Side-chain edits in a minibinder against an S4 domain protein

The target was an RNA-binding S4 domain-containing protein from Alphaproteobacteria.

Target sequence: MNKPRNMKSESIIDEQRIDNWLFRTRIIKSRAKAQKIIYDGNVKINKIKISKSSAKIKVGDIITLNKINNIIIFSVESFANNRLSAKDAIKLYKEIKTV

Starting binder sequence: NLKKENAEIKMKQSRQLIDFIKEMGVKESEKTVKEFENELEEIEKTYKENENDPKIVEKLLKMGNKLVDRITDAFVVFERLYKEREARKAQ

Predicted structure:
Amino acid sequence: MNKPRNMKSESIIDEQRIDNWLFRTRIIKSRAKAQKIIYDGNVKINKIKISKSSAKIKVGDIITLNKINNIIIFSVESFANNRLSAKDAIKLYKEIKTV
Amino acid sequence: NLKKENAEIKMKQSRQLIDFIKEMGVKESEKTVKEFENELEEIEKTYKENENDPKIVEKLLKMGNKLVDRITDAFVVFERLYKEREARKAQ
């Protein structure tokens, strides 16, 4: 389904929509909730506030979620094609800080 | 009052983030930390004097949200510098 479109001999999928990633990592419980927090202006990719849930992320990107009761900062470590178990999902990101 | 509570949360989050940056002890952060502390102190003072004025509280909530955003961006920069310095010491 998510075939690389511009394949080189070594390349694999190197980007993913942020709403899918937030859902697949279990950081946000549903795609609808991920879309809402993004549309509300509460998500940054590399310090850039985004408004479109289709915005793409890459490994190494820094994501900031600004929720009213906490702020979560994490880095993108890898991608999955589907929603993972909690144990496997934590391998897809590194939590830098929660306040 | 929800907007008062939210403004207070943003001031608290700002203070916590500033403290995390200070604890890292990165020399490059000292000027930036002082600037954030001054801005936060002005917000805190204005809030203490005007917490019952809903127009002022709403403005302070907006200011607090923006300040938290800026401190968070700075925290990421200085956390990276801190980690790089610690990695060199371990070698």
């Amino acid at each position: 389904m998510n075939k690389p479109r511009n394949m080189k001999s070594e390349s694999i999928i190197d980007e993913q929509r942020i709403d899918n990633w937030l859902f697949r990592t279990r950081i946000i419980k549903s795609r609808a909730k991920a879309q809402k927090i993004i549309y509300d202006g509460n998500v940054k990719i590399n310090k850039i506030k985004i408004s479109k849930s289709s915005a793409k992320i890459k490994v190494g990107d820094i994501i900031t979620l600004n929720k009213i009761n906490n702020i979560i900062i994490f880095s993108v470590e890898s991608f999955a094609n589907n929603r993972l178990s909690a144990k496997d999902a934590i391998k897809l990101y590194k939590e830098i800080k929660t306040v | 009052n929800l907007k008062k509570e939210n403004a207070e949360i943003k001031m608290k989050q700002s203070r916590q983030l500033i403290d995390f940056i200070k604890e890292m002890g990165v020399k490059e952060s000292e000027k930036t930390v002082k600037e954030f502390e001054n801005e936060l102190e002005e917000i805190e003072k204005t809030y203490k004097e005007n917490e019952n004025d809903p127009k002022i509280v709403e403005k302070l909530l907006k200011m607090g949200n923006k300040l938290v955003d800026r401190i968070t961006d700075a925290f990421v920069v200085f956390e990276r510098l801190y980690k790089e310095r610690e990695a060199r010491k371990a070698q």

All structures and all shifts in binding described here came from computation, and none from measurement.

In the first round, binder Phe75 was changed to Trp, and predicted binding was far weaker than for the starting design, which served as the baseline. Phe75, on helix 3, had rested against target Ile73 and Lys97. With tryptophan the binder could not be placed reliably, which suggested that the larger double ring did not fit that space.

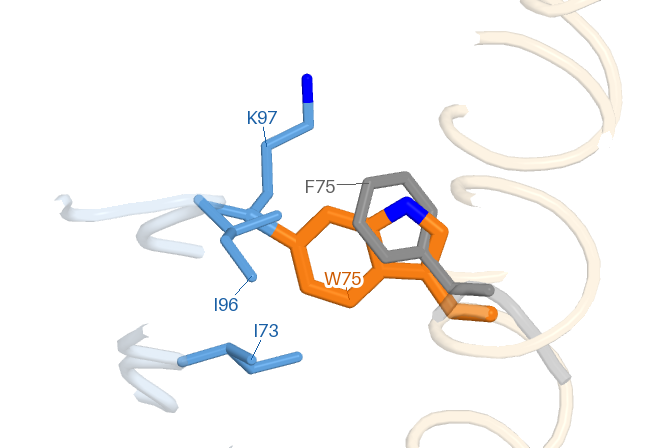
Phe75 to Trp, with the old binder side chain in gray, the new one in orange, and target Ile73, Ile96 and Lys97 in blue. In every panel, a dashed line is a polar contact in that particular model; a bond that most other predictions lack is treated as absent in the text.

The second round took Gln13 to His on binder helix 1, and the variant ranked far lower than the baseline. Glutamine had lain against target Ile71, whereas the histidine variant had no dependable bound arrangement. A rigid ring may have suited this spot less well than a flexible amide.

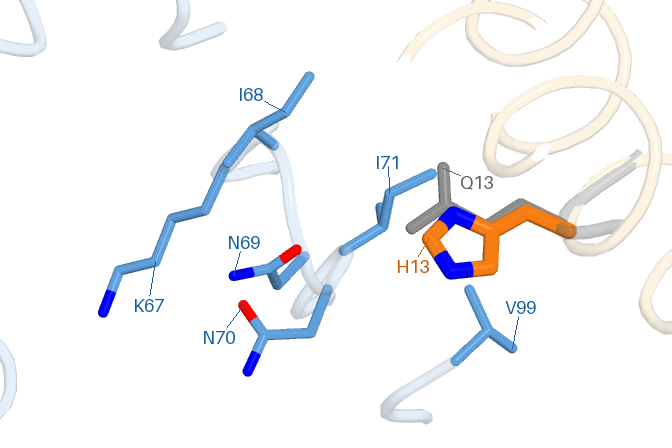
Gln13 to His, with the variant laid onto the earlier design's pose, near target Ile68, Ile71 and Val99.

With Asn6 to Gln, also on helix 1, predicted affinity fell in round three. The asparagine had leaned on target Ile68. The edit kept the amide and added just one methylene, but it left the binder's position uncertain, so there were no new contacts to explain the loss.

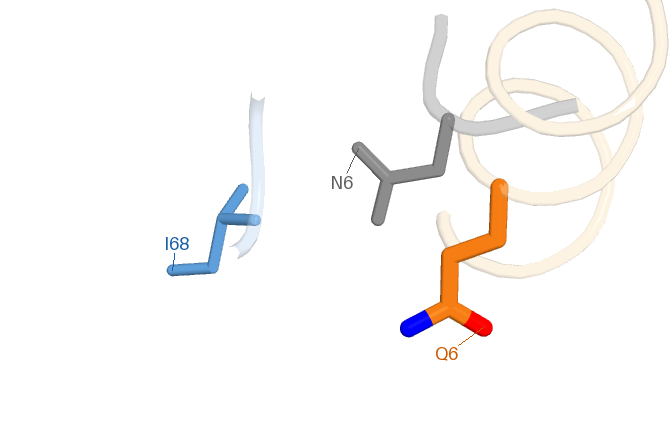
Asn6 to Gln beside target Ile68.

Round four, Ile9 to Val on helix 1, was inferior to the baseline by the score. Binder Ile9 had only grazed target Ile68 and Asn69, and with the shorter valine no clear binding mode emerged. Such faint contacts did little to account for the result.

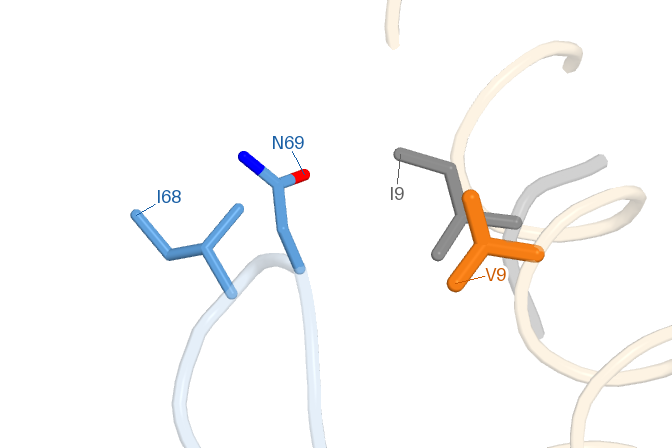
Ile9 to Val beside target Ile68 and Asn69.

Round five changed Phe20 to Leu on helix 1, and predicted binding was weaker. The phenyl ring had sat against target Lys97 and Val99, while the leucine variant could not be positioned with confidence. Leucine is also nonpolar, so the ring's size or flat face may have mattered.

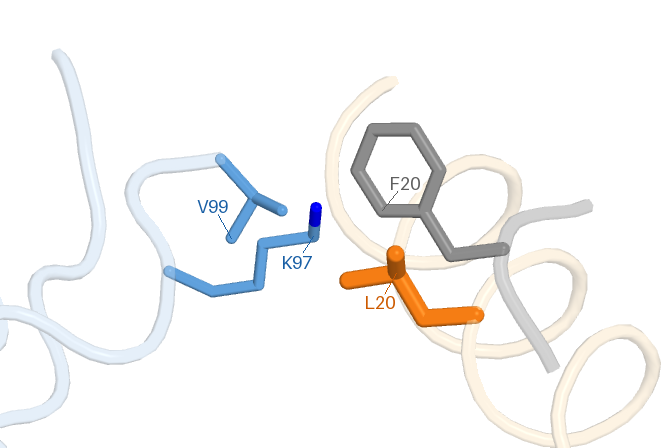
Phe20 to Leu with target Lys97 and Val99.

In round six, Val76 to Tyr on helix 3, predicted affinity fell steeply, and the starting design remained the baseline. Valine had nestled against target Ile62 and Ile73. The tyrosine variant gave no trustworthy complex, plausibly because a large ring crowded a site suited to a small branched side chain.

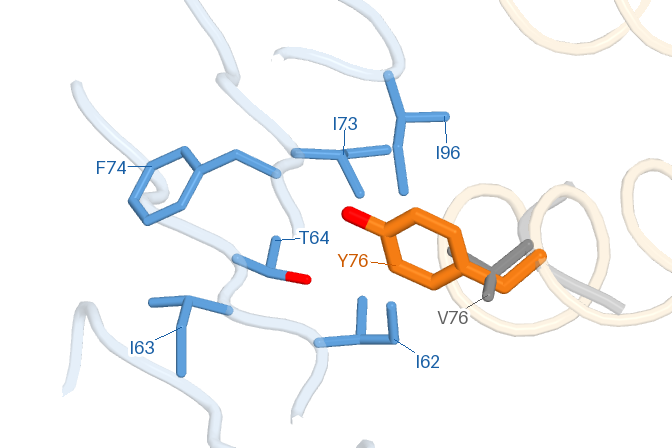
Val76 to Tyr, with the variant overlaid on the earlier design's pose, among target Ile62, Thr64, Ile73 and Ile96.

Round seven changed Glu79 to Tyr on helix 3, and the design ranked far higher, becoming the new baseline. Glutamate had touched target Ile96 alone, whereas tyrosine lay against both Ile62 and Ile96. An aromatic ring probably covered these nonpolar strand residues better than a carboxylate, which is costly to remove from water. Elsewhere, binder Val76 gained contact with target Asn46 and Lys47, and binder Thr72 gained a hydrogen bond to target Lys44 while leaving target Ile73. Binder Asp69 lost its packing against target Lys44 and its hydrogen bond to target Asn66.

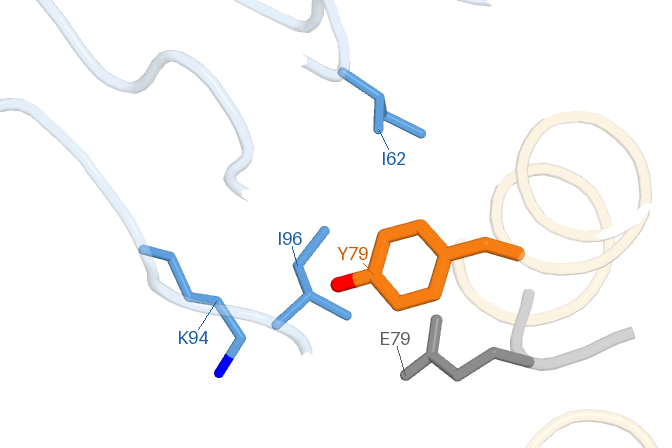
Glu79 to Tyr with target Ile62, Lys94 and Ile96.

Round eight made Asp69 to Glu on helix 3, and predicted binding was weaker than for the Tyr79 baseline. Aspartate had held target Lys44 through a salt bridge and a backbone hydrogen bond. Glutamate kept that salt bridge, packed against the lysine and formed another bridge to target Lys49, but the backbone bond disappeared, as did the hydrogen bond from binder Thr72 to Lys44. The added charge pair apparently did not make up for the altered geometry.

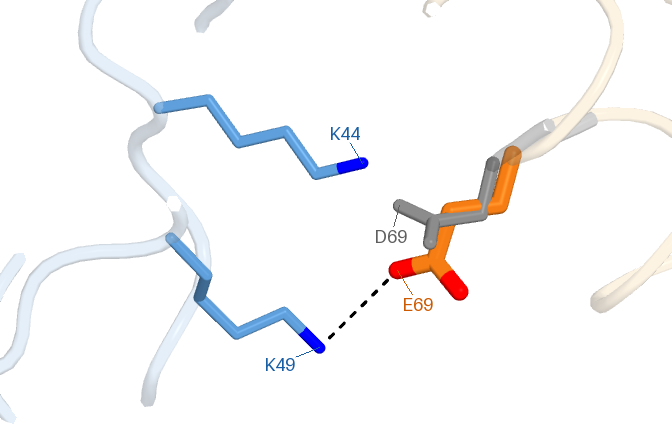
Asp69 to Glu with target Lys44 and Lys49.

Phe20 to Glu, in round nine, ranked lower. In this baseline the binder's ring lay against target Ile96 and Lys97. Glutamate stayed on Lys97 and formed a salt bridge with it, but gave up Ile96. Binder Asp69 and Thr72 also lost their hydrogen bonds to target Lys44, and binder Val76 left target Lys47. Pairing with a lysine's charge seemed a poor exchange for nonpolar contact.

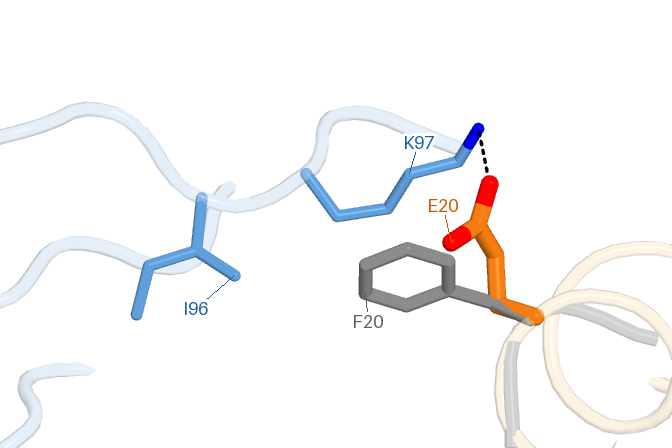
Phe20 to Glu with target Ile96 and Lys97.

Round ten changed Phe20 to Tyr, and predicted affinity fell. Tyrosine kept the contact with target Lys97 but not with Ile96, and the same hydrogen bonds to target Lys44 were lost. Even one added hydroxyl may have been enough to change how the ring was seated.

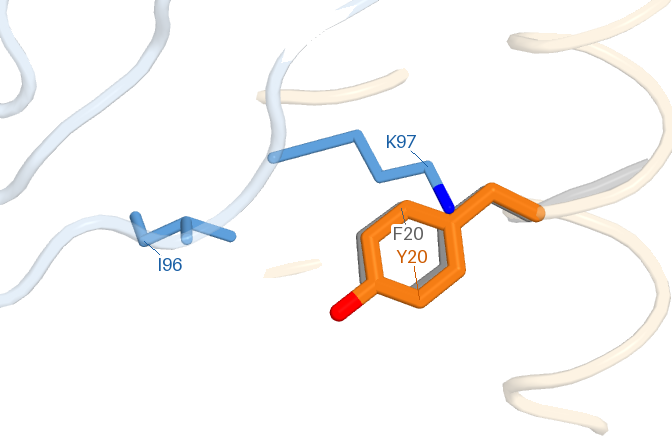
Phe20 to Tyr beside target Ile96 and Lys97.

In round eleven, Phe20 to Asn was inferior by the score. Asparagine touched target Lys97 and hydrogen-bonded to it, but did not reach Ile96. Binder Gln13 exchanged its contact with target Ile71 for a hydrogen bond to the backbone of target Val99, and binder Gln16 left Val99. On helix 3, binder Val77 gained target Lys47, while binder Asp69 lost its backbone bond to target Lys44. Together, the four replacements suggested that position 20 preferred a plain, nonpolar aromatic ring.

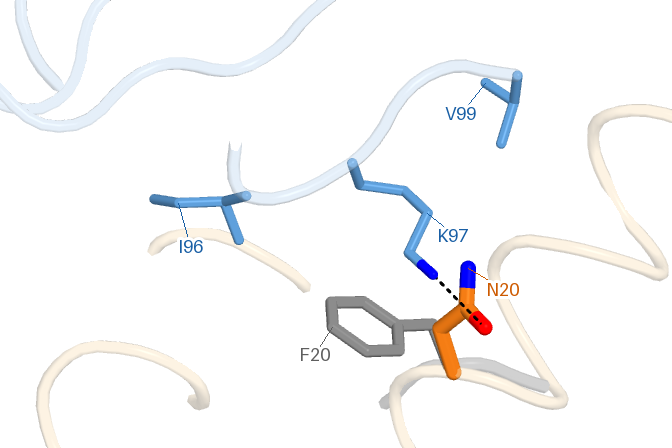
Phe20 to Asn with target Ile96, Lys97 and Val99.

Round twelve, Asp73 to Tyr on binder helix 3, gave weaker predicted binding. Both side chains lay against target Lys47, but only aspartate formed a salt bridge with target Lys44. The likely cost was losing that attraction with no new interaction in return, though the ring's bulk could also have contributed.

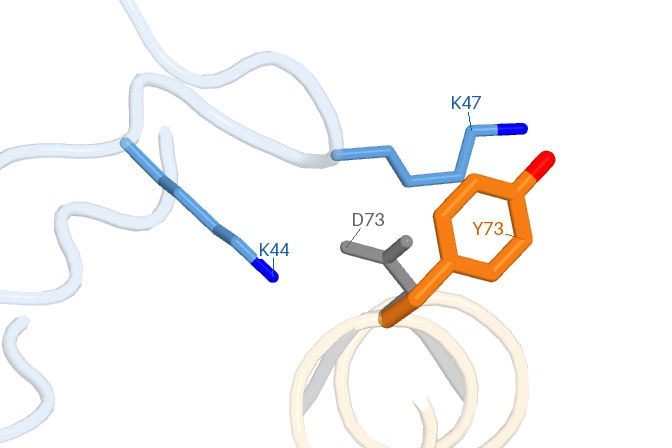
Asp73 to Tyr with target Lys44 and Lys47.

Round thirteen took Lys10 to Arg on helix 1, and predicted binding was stronger, so Arg10 joined Tyr79 in the baseline. The lysine had been only just in reach of target Asn66, whereas arginine hydrogen-bonded to it and lay against target Ile68. Its long chain and flat guanidinium group probably allowed it to do both at once. Binder Gln13 gained a hydrogen bond to the backbone of target Ile68, and binder Phe75 and Val77 met target Lys97 and Lys47, respectively. The hydrogen bonds from binder Asp69 and Thr72 to target Lys44 were lost here too, so they were evidently not essential.

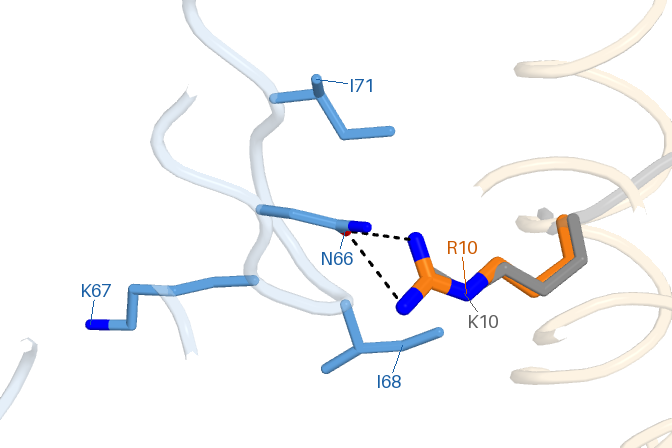
Lys10 to Arg with target Asn66, Lys67, Ile68 and Ile71.

In round fourteen, Arg70 to Ile on binder helix 3 left predicted affinity about level and was not kept. Neither side chain made lasting contact with the target, which probably explained why so large a chemical change mattered so little. Binder Asp69 regained its backbone bond to target Lys44 without evident benefit.

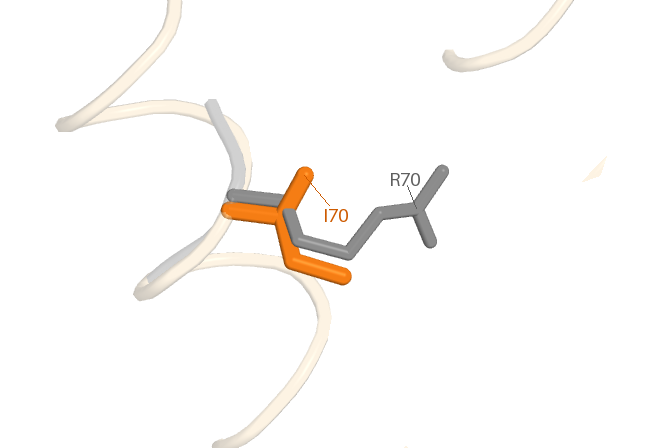
Arg70 to Ile, with no target residue near enough to be drawn.

Asp73 to Gln, in round fifteen, ranked about the same, and the baseline kept aspartate. Like tyrosine earlier, glutamine retained target Lys47 and lost the salt bridge to target Lys44. This time, however, binder Asp69 and Thr72 regained hydrogen bonds to Lys44, and Asp69 formed a salt bridge with target Lys49, although binder Phe75 left target Lys97. The gains may have offset the losses, implying that a charge at binder position 73 was not strictly required.

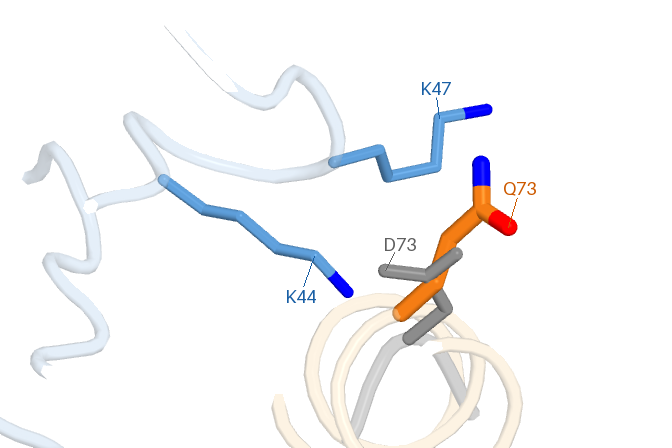
Asp73 to Gln beside target Lys44 and Lys47.

Round sixteen changed Gln13 to Phe, and predicted affinity fell. Glutamine had touched target Ile71 and Val99 while hydrogen-bonding to the backbone of target Ile68. Phenylalanine, unable to make that bond, lay against target Ile71, Ile73 and Thr98, and the binder moved on the target. Binder Ile9, Arg10 and Gln16 picked up target Asn69, Ile71 and Thr98, respectively, while binder Arg10, Leu17 and Thr72 lost target Ile68, Val99 and Thr64. As with histidine, a ring here seemed to unsettle the whole fit.

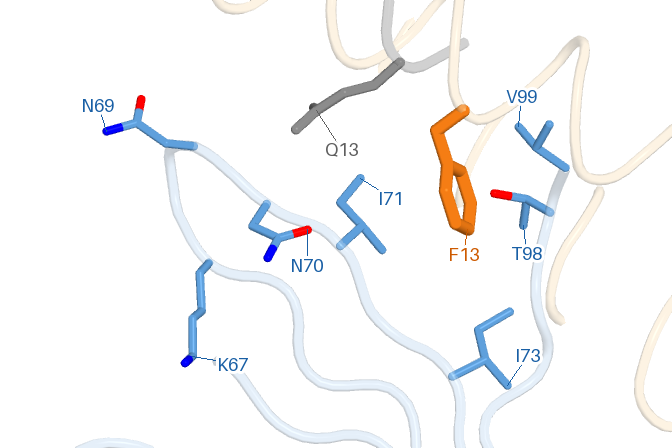
Gln13 to Phe among target Asn69, Ile71, Ile73, Thr98 and Val99.

Round seventeen applied Asn6 to Gln to the current baseline, and predicted binding was essentially unchanged, so asparagine stayed. Both side chains rested on target Ile68. The same edit had ranked lower in the starting design, and perhaps an interface supported by Arg10 and Tyr79 absorbed a small change more easily.

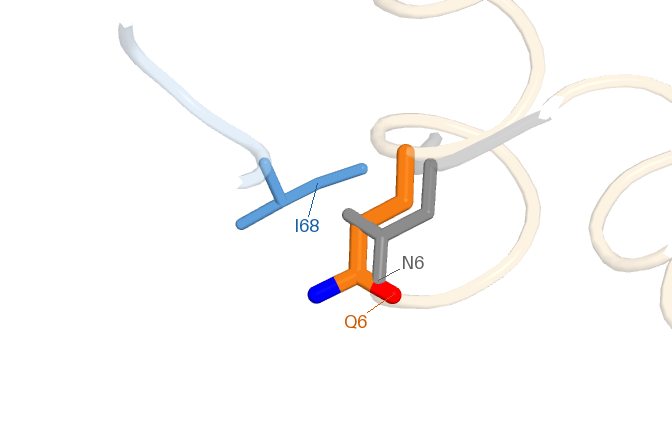
Asn6 to Gln next to target Ile68.

In round eighteen, Gln16 to Glu on helix 1 was comparable by the score and was not carried forward. The two similarly shaped side chains both touched target Val99, and the added charge found no partner. This contact appeared to depend little on charge.

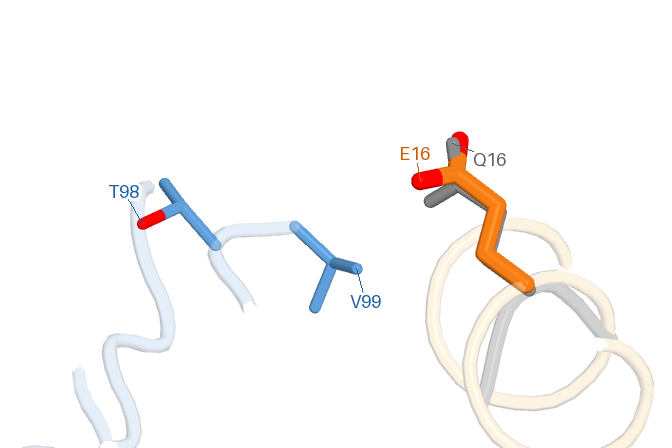
Gln16 to Glu with target Thr98 and Val99.

Round nineteen took Tyr79 to Leu, and the variant ranked lower than the baseline. Leucine kept target Ile96 but lost target Ile62, as did neighboring binder Arg80. Glutamate had likewise reached only Ile96, so tyrosine's advantage probably lay in spanning both isoleucines, beyond simply offering nonpolar surface.

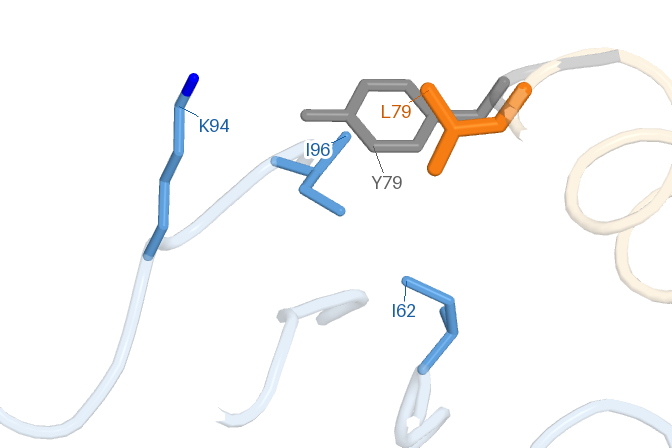
Tyr79 to Leu with target Ile62, Lys94 and Ile96.

The best design overall was the baseline from round thirteen, carrying Glu79 to Tyr and Lys10 to Arg. It ranked far higher than the start, and its interface was predicted with confidence.

Final binder sequence: NLKKENAEIRMKQSRQLIDFIKEMGVKESEKTVKEFENELEEIEKTYKENENDPKIVEKLLKMGNKLVDRITDAFVVFYRLYKEREARKAQ

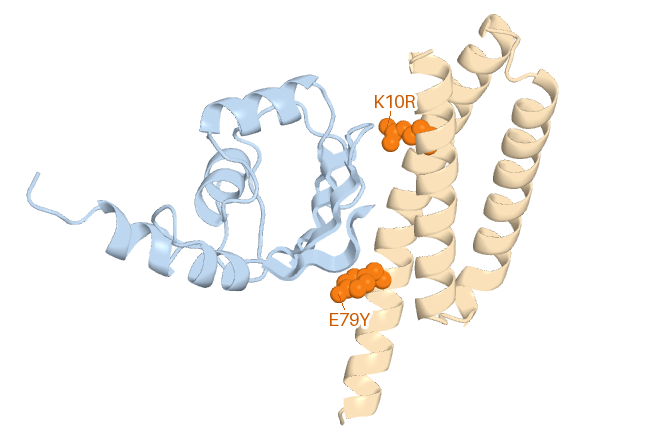
The whole final complex, with the target in pale blue, the binder in pale orange, and the edited side chains Arg10 and Tyr79 as orange spheres.

Against this target, the predictions favored a binder whose helices 1 and 3 covered the nonpolar side chains of the strands and made polar contacts around them. On helix 3, they favored tyrosine at position 79 to span target Ile62 and Ile96, phenylalanine at 75 against target Ile73, Ile96 and Lys97, and a compact valine at 76. Facing target Lys44, a short aspartate suited binder position 69, while 73 accepted aspartate or glutamine. On helix 1, they favored arginine at 10 for target Asn66 and Ile68, a flexible glutamine at 13 for the Ile68 backbone, and phenylalanine at 20 against target Lys97.

Binder positions 16 and 70 tolerated the edits tried, and position 6 did so only in the later baseline. The predictions disfavored extra bulk at 75 and 76, rings at 13 and 73, a longer acid at 69, smaller side chains at 9 and 79, and polar or aliphatic replacements at 20, even those that added a salt bridge or hydrogen bond.